# Reading a two-helix binder on a LuxR family transcriptional regulator

## The surface to be covered

The face of the target that this binder covers is mixed. Acidic residues sit beside cysteines on one helix, small and greasy residues line another, and a short tail ends with basic and acidic side chains and an exposed phenylalanine. The target is a LuxR family transcriptional regulator from Bellilinea, and the binder is a minibinder of 92 residues.

Target sequence: MKMELTHRERQIMELLCEGKTHHQIALDLKISPKTVESYLTRLYRKLGVHNRSSAVAVYCVEMNRKEF

Starting binder sequence: EEEEEESSESSSELIRKLERQIQEQLRRFRKNYRRLLRAYLRTRAEASGGGGDPSDDDRDLLRMLLDAMGELEKRFREKMRKILRMMRKALR

Co-folded model of the target and the binder:
């Protein structure tokens, strides 16, 4: 099953999976940390999760499945 | 097999293509494995940061990540086995 994430949402999730902090993500994408947190709030809702660890696990597992 | 031996240049091209496939599969495996391992280690560190045993939710996440790593390894083995079989055949 394909996750319905925008390009920017996918960028943020990939950086989270790499272990980057919100501040590092903000620097990498040239947006504010507040904007990163807004993206994460929406992403958690889309993924059906409540925290970073669950979001990362669900996304990384799903990407691993889709790549193969 | 006869298709692979129609031309020595054609066999050499197939071998070079398969070598590139090995390199790409290894690169993908390393990237995906690091991604999953990093997620696992972060989750484990956060579970330990509470100073006790992991919660049931933490254990479920850790199991999910370990299972994904195992699936990745199995799929990588299967792909590599196929590529190497084709290389052995092309080198005959």
């Amino acid at each position: 099953m394909k996750m319905e994430l925008t390009h920017r949402e996918r960028q943020i999730m990939e950086l989270l999976c790499e272990g980057k902090t919100h501040h590092q993500i903000a620097l990498d994408l040239k947006i504010s940390p507040k904007t990163v947190e807004s993206y994460l709030t929406r992403l958690y809702r889309k993924l059906g999760v409540h925290n970073r660890s669950s979001a990362v696990a669900v996304y990384c597992v799903e990407m691993n499945r889709k790549e193969f | 097999e006869e298709e692979e031996e129609e031309s020595s240049e054609s066999s050499s091209e197939l071998i070079r293509k398969l070598e590139r496939q090995i390199q790409e599969q290894l690169r993908r495996f390393r990237k995906n494995y690091r991604r999953l391992l990093r997620a696992y280690l972060r989750t484990r560190a956060e579970a330990s940061g509470g100073g006790g045993d992991p919660s049931d939710d933490d254990r479920d996440l850790l199991r999910m990540l370990l299972d994904a790593m195992g699936e990745l390894e199995k799929r990588f083995r299967e792909k590599m086995r196929k590529i190497l079989r084709m290389m052995r055949k092309a080198l005959r």

On the target, E14, C17 and E18 form the acidic patch. S53, S54, V56, A57, C60 and V61 supply the small and greasy surface, and N64 through F68 make up the tail. The binder meets them with two helices, called helix 1 and helix 2 here. Every structure and every effect below comes from computed interface scores; no experiment has tested any of them.

Each mutant is built on the template, meaning the best design so far, and is compared with it. A mutant that is predicted to be better becomes the new template.

## Helix 2 and the far end of helix 1

The first mutant carries K79Q, in helix 2. The starting template has no reliably modelled position on the target, so K79 has no contacts to describe. The K79Q change is predicted to be neutral for binding, and the template stays. Q79 has no dependable placement either. The mutation removes a positive charge, but without a trusted pose its effect can't be explained.

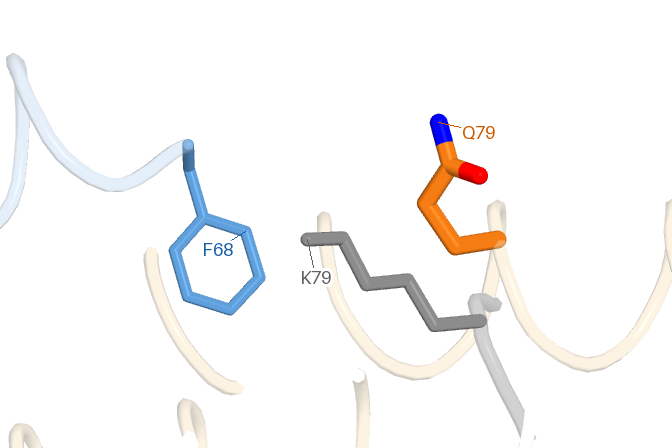
Close-up of K79Q near target F68, with the old side chain in gray, the new one in orange and the target in blue. These views use one predicted model apiece and draw its polar contacts as dashes; the text follows the consensus of the predictions, so the two can differ.

The next mutation is L61I, near the start of helix 2, where L61 also lacks a trusted position. Here's what L61I does to this binder in the model: it keeps affinity unchanged. The template stays, and the complex remains unresolved. Leucine and isoleucine are similar in size and greasiness, which probably accounts for the match.

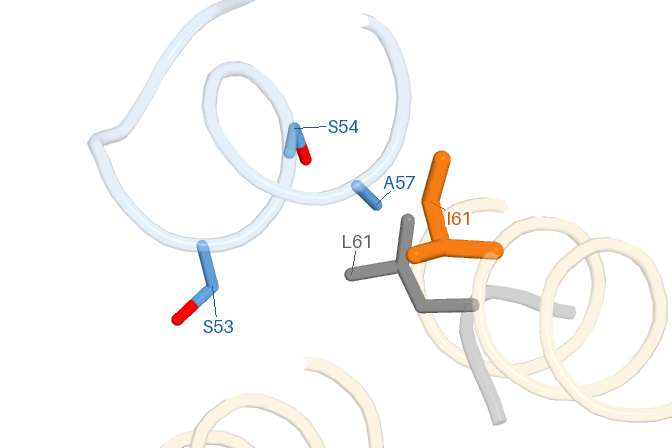
Close-up of L61I near target S53, S54 and A57.

E46N lies toward the end of helix 1, and again the template offers no contacts to read. Provided E46N is present, the binder's hold on the target is predicted to loosen. The template stays. N46 has no reliable pose, so although a negative charge is gone, the contacts don't say why that matters.

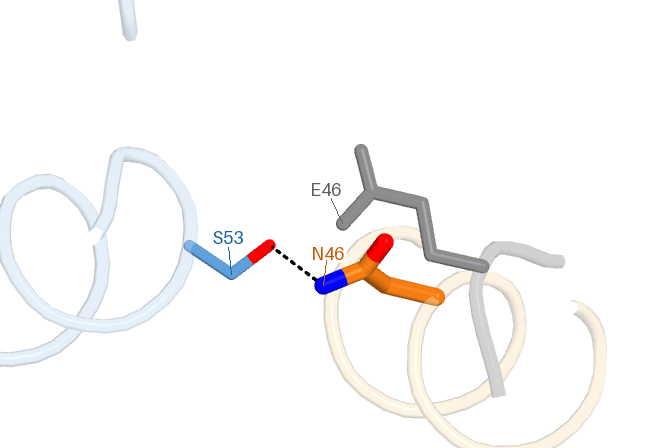
Close-up of E46N near target S53.

R75I replaces a long, charged side chain in helix 2, one with no trusted contacts in the template. With R75I installed, the binder is predicted to prove a far superior binder, and this mutant becomes the template. The pose is now readable: I75 rests against target N64 and R65. Arginine would bring a positive charge close to R65, which has the same charge, so removing it is a likely part of the gain.

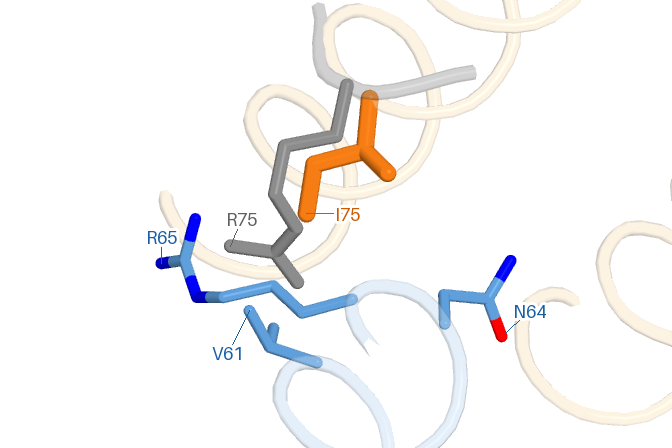
Close-up of R75I near target V61, N64 and R65, with the old binder laid onto the new pose.

## The acidic patch

The next mutant combines Q21L + R35W + A68W. In the template, Q21 lies against target F68. R35 forms salt bridges with E14 and E18 and also touches C17 and C60, while A68 sits against A57. The combined change is predicted to hurt binding badly, so the template stays. L21 keeps F68, and W35 covers E14, C17, E18 and C60 without the salt bridges. W68 spreads over A57, V58 and V61. Elsewhere, binder K31 loses its salt bridge with E14, E24 leaves F68, and R28 gives up a hydrogen bond to the backbone of K66, while K82 and I83 gain contact with F68 and K82 pairs with E67. Tryptophan is much bulkier than alanine, so crowding at position 68 is one possible reason, but no single mutation can be blamed.

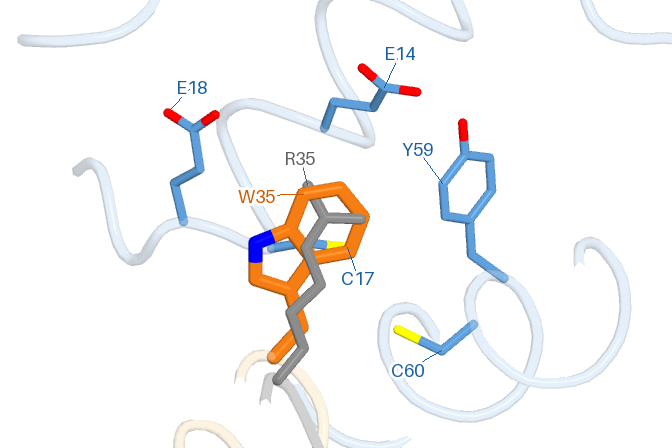
Close-up of R35W near target E14, C17, E18, Y59 and C60.

K31Q comes alone. In the template, K31 in helix 1 makes a salt bridge with target E14. Here's what K31Q does to this binder by computation: it keeps affinity about unchanged. The template stays. The uncharged Q31 can't form the salt bridge and only grazes E18, which suggests that this charge pair adds little here.

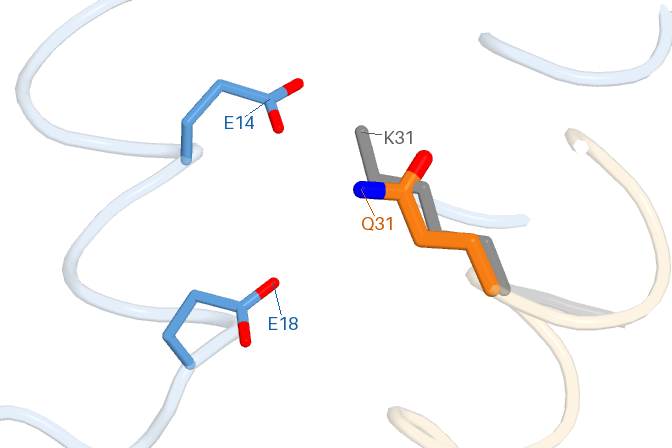
Close-up of K31Q near target E14 and E18.

## The greasy center

The next mutant pairs F29Y + L72K. F29 in helix 1 lightly brushes target N64, while L72 in helix 2 rests against V61 and N64. Provided F29Y + L72K is present, the binder's hold on the target is predicted to loosen greatly. The template stays, and neither new side chain has a dependable position. Lysine's charge is a poor match for greasy V61, which may explain the loss, though the pair isn't separated.

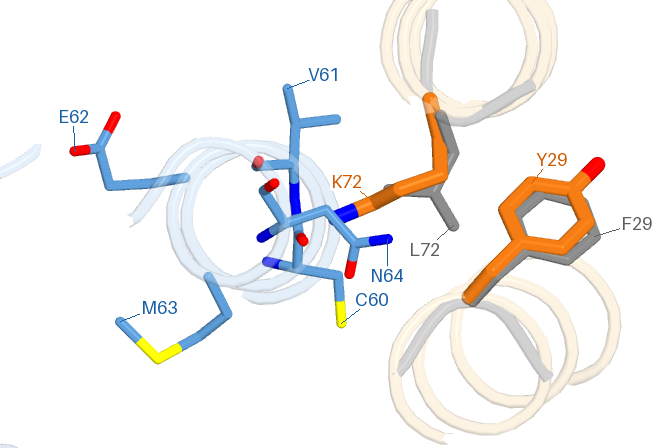
Close-up of L72K and F29Y near target C60, V61, E62, M63 and N64, with the mutant laid onto the earlier pose.

R28L + L36T changes two helix 1 residues. R28 hydrogen-bonds to the backbone of target K66, and L36 sits against V56, A57 and C60. With R28L + L36T installed, the binder is predicted to prove an inferior binder, so the template stays. The whole pose shifts. L28 now meets F68, and T36 hydrogen-bonds to N64 instead of covering the greasy patch. K31 and R35 pair with E67, K31 leaves E14, N32 leaves C60, E24 leaves F68, and R42 touches G19. Threonine is smaller and more polar than leucine, a plausible reason for the loss, but R28L may share in it.

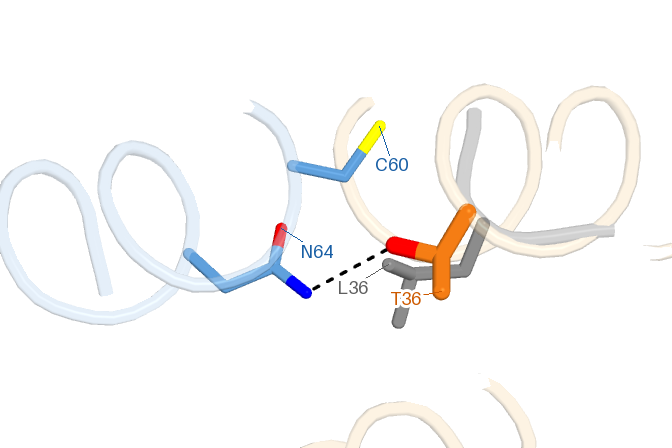
Close-up of L36T near target C60 and N64, with the old binder laid onto the new pose.

M64T is in helix 2, where M64 lies against target S54. The M64T change is predicted to be about neutral for binding, and the template stays. The shorter T64 only skims S54 and A57, and neighboring L61 loses S53. These thinner contacts would suggest some cost, and the model doesn't show why there is none.

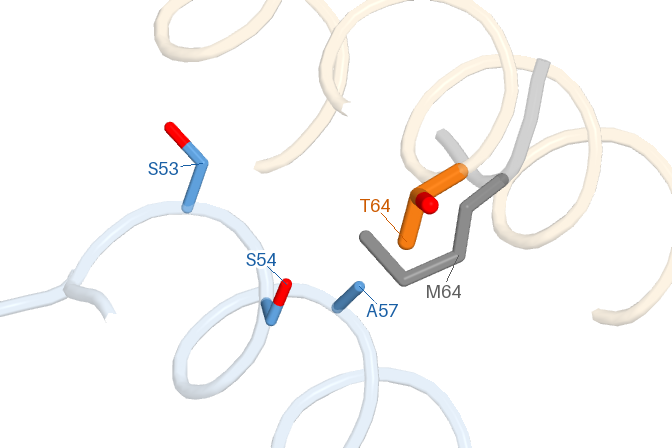
Close-up of M64T near target S53, S54 and A57.

## Position 35 and residues off the interface

The next mutant carries R35Y + E73R. R35 still holds its salt bridges to target E14 and E18 and touches C17 and C60; E73 in helix 2 has no steady contact. Here's what R35Y + E73R does to this binder in the model: it raises affinity. Both mutations enter the template. Y35 hydrogen-bonds to E14 and lies against C17, E18 and C60, while R73 still touches nothing steadily. A39 gains V56 and L65 gains A57, although E24 leaves F68, R28 loses the K66 backbone and L72 leaves V61. Tyrosine can offer both an aromatic face and a polar group to this mixed patch, a likely advantage, but the share due to E73R is unknown.

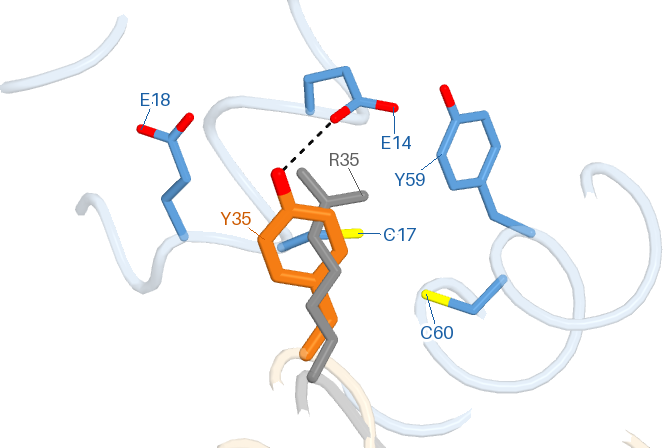
Close-up of R35Y near target E14, C17, E18, Y59 and C60.

F29T + Y35F + A68G touches three positions: F29 brushing target N64, Y35 bound to E14 and resting on C17, E18 and C60, and A68 against A57. Provided F29T + Y35F + A68G is present, the binder's hold on the target is predicted to loosen greatly. The template stays, and no trusted pose remains. Phenylalanine lacks tyrosine's hydroxyl and so can't make its hydrogen bond to E14, which may contribute, but the three mutations can't be told apart.

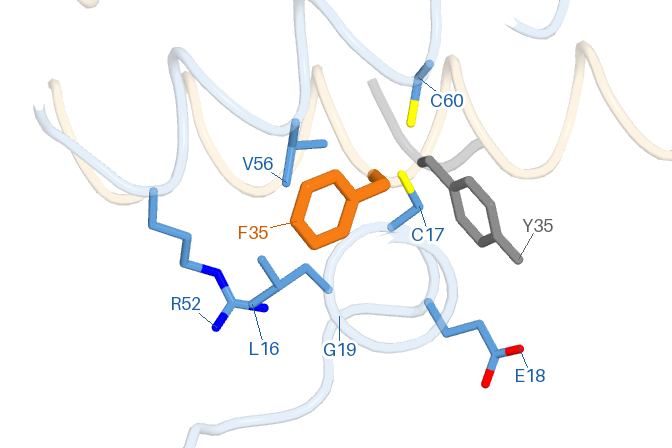
Close-up of Y35F near target L16, C17, E18, G19, R52, V56 and C60.

F29Y + N32V + A68Q revisits two of these positions and adds N32, which lies against target C60. F29 and A68 have the same contacts as before. With F29Y + N32V + A68Q installed, the binder is predicted to prove a far inferior binder, and the template stays. Y29 still brushes N64 and V32 keeps C60, but Q68 shifts to V58 and V61. Y35 gains V56 while losing C17 and its hydrogen bond to E14, and K31 loses E14. Glutamine is larger and more polar than alanine, so it may suit this greasy surface poorly; again, the cause isn't isolated.

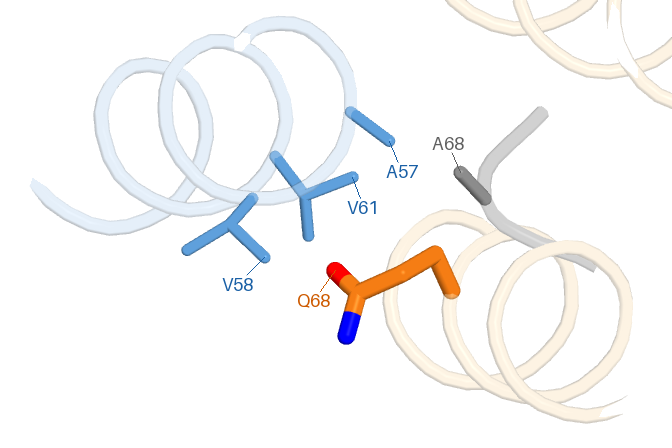
Close-up of A68Q near target A57, V58 and V61.

S11G lies in helix 1, where S11 has no steady contact with the target. The S11G change is predicted to be about neutral for binding, and the template stays. G11 doesn't reach the target either, which fits the small effect.

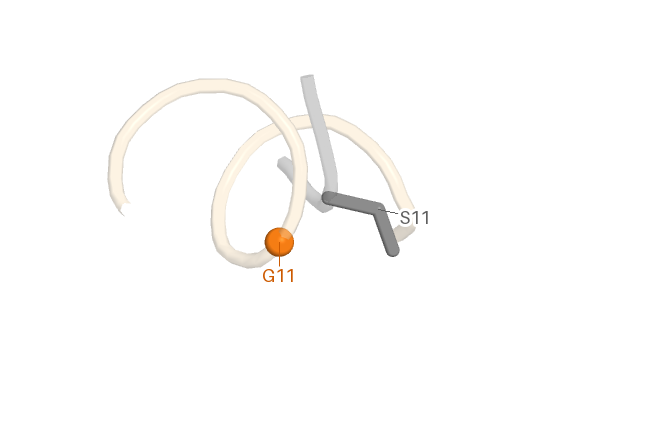
Close-up of S11G, with the old binder laid onto the new pose and no target residue close enough to be drawn.

Y35L + L61P alters both helices. Y35 has its hydrogen bond to target E14 and its contacts with C17, E18 and C60, while L61 rests on S53 and S54. Here's what Y35L + L61P does to this binder by prediction: it lowers affinity sharply. The template stays. L35 keeps only C17 and C60, and P61 moves to N51. L72 gains V61, but A39 leaves V56, M64 leaves A57 and E71 leaves R65. Leucine's side chain can't hydrogen-bond to E14, one plausible cost, though L61P may matter as much.

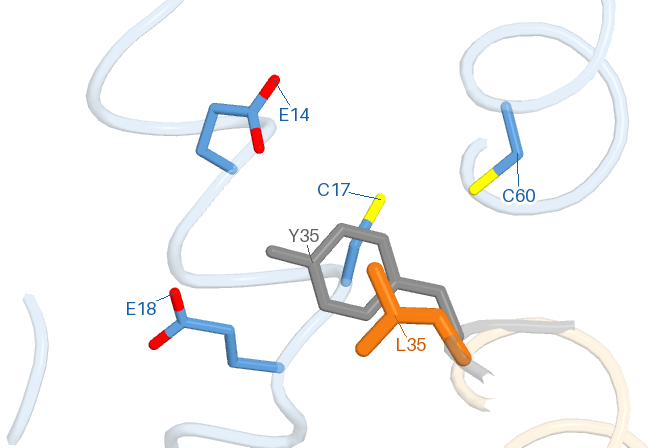
Close-up of Y35L near target E14, C17, E18 and C60.

F76Y is in helix 2, and F76 makes no steady contact with the target. Provided F76Y is present, the binder's hold on the target is predicted to tighten, so the mutation joins the template. Y76 adds a hydroxyl but still makes no steady contact, and the interface doesn't explain the gain.

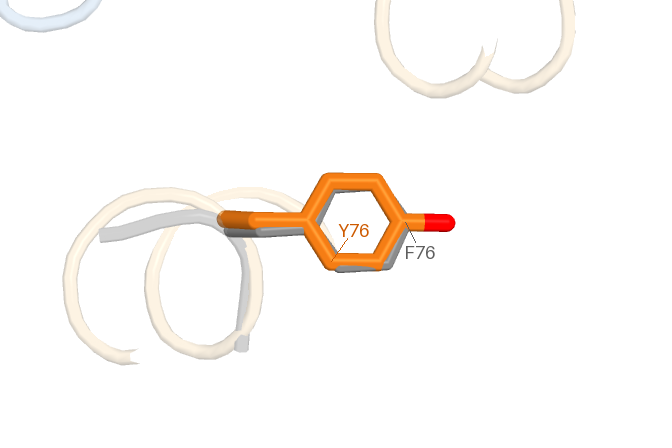
Close-up of F76Y, with no target residue close enough to be drawn.

## The target's tail

L72V acts on helix 2, where L72 now rests against target N64. With L72V installed, the binder is predicted to prove a roughly equivalent binder, and the template stays. V72 touches V61 as well as N64. E24 and R28 gain F68 and N32 gains N64, while K82 loses its salt bridge with E67 and I83 leaves F68. Valine is slightly smaller but just as uncharged, which probably keeps it acceptable.

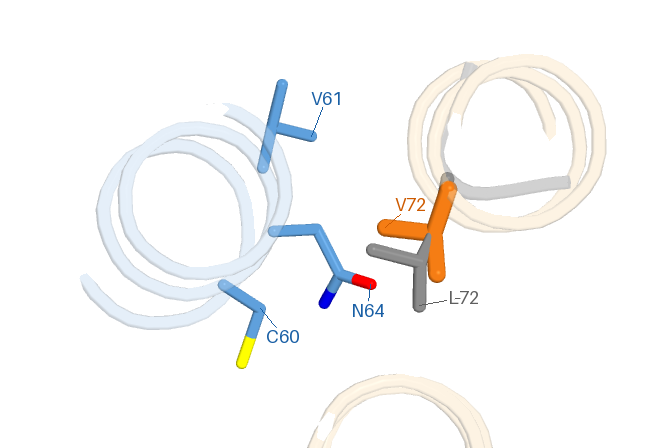
Close-up of L72V near target C60, V61 and N64.

S11G + Q21I + F29Y changes three helix 1 residues. S11 touches nothing steadily, Q21 lies against target F68, and F29 brushes N64. The combined change is predicted to help binding, and all three mutations enter the template. I21 keeps F68, K79 now reaches F68 too, and neither G11 nor Y29 has a steady contact. Greasy isoleucine should suit F68 better than polar glutamine, a possible reason, though the trio isn't separated.

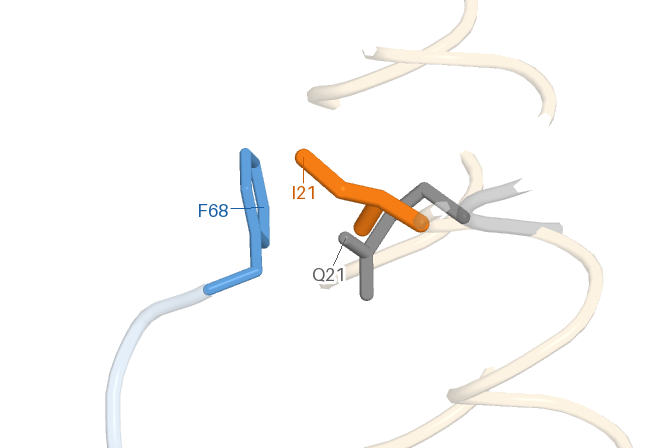
Close-up of Q21I near target F68.

R42K + K79L comes next. R42 in helix 1 sits close to target R52, which has the same charge. K79 hydrogen-bonds to the backbone of N64 and K66 and lies along F68. Here's what R42K + K79L does to this binder in the model: it lowers affinity sharply. The template stays. L79 keeps F68 but loses the hydrogen bonds, K42 has no steady contact, I75 leaves N64 and K82 leaves F68. Leucine's side chain can't hydrogen-bond, a likely cost, though R42K isn't ruled out.

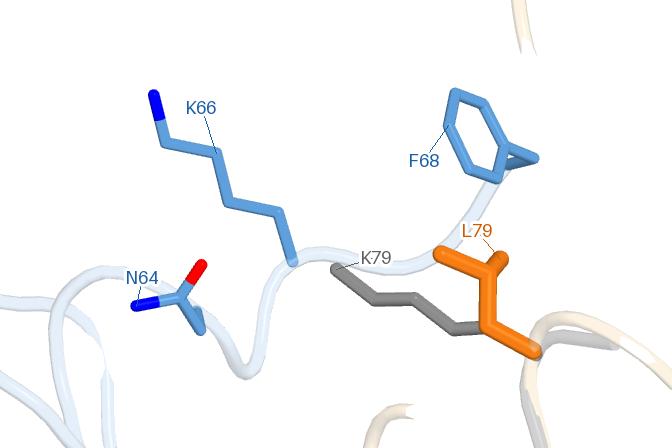
Close-up of K79L near target N64, K66 and F68.

The best design overall is therefore the S11G + Q21I + F29Y mutant, which also carries R75I, R35Y, E73R and F76Y. It is predicted to bind far better than the start, with a confidently modelled interface.

Final binder sequence: EEEEEESSESGSELIRKLERIIQEQLRRYRKNYRYLLRAYLRTRAEASGGGGDPSDDDRDLLRMLLDAMGELRKIYREKMRKILRMMRKALR

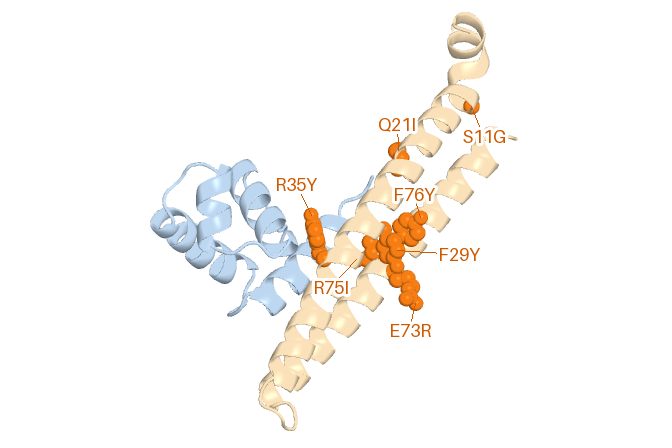
The whole final complex, with the target in pale blue, the binder in pale orange and the side chains that differ from the start as orange spheres.

## What this target wants from a binder

The predictions favor a tyrosine at binder position 35, facing E14, C17, E18 and C60. Tryptophan, phenylalanine and leucine there all appear in much weaker mutants, though always alongside other mutations.

Against the greasy center, they favor uncharged, greasy side chains at 36 and 72. Valine serves about as well as leucine at 72, whereas lysine is best avoided. Position 68 seems to want alanine: glycine, glutamine and tryptophan each accompany a large loss, but never alone.

Near the tail, isoleucine at 75 has the clearest support, since R75I was tried by itself; a positive charge beside R65 is worth avoiding. Position 79 seems to want a side chain that can hydrogen-bond to the tail's backbone, and a greasy residue at 21 suits F68.

Some positions are more forgiving. K31Q, M64T and L61I barely alter the prediction. Others resist explanation: E46N weakens the prediction and F76Y improves it, yet the contacts explain neither, so a residue shouldn't be dismissed because it seems to touch nothing.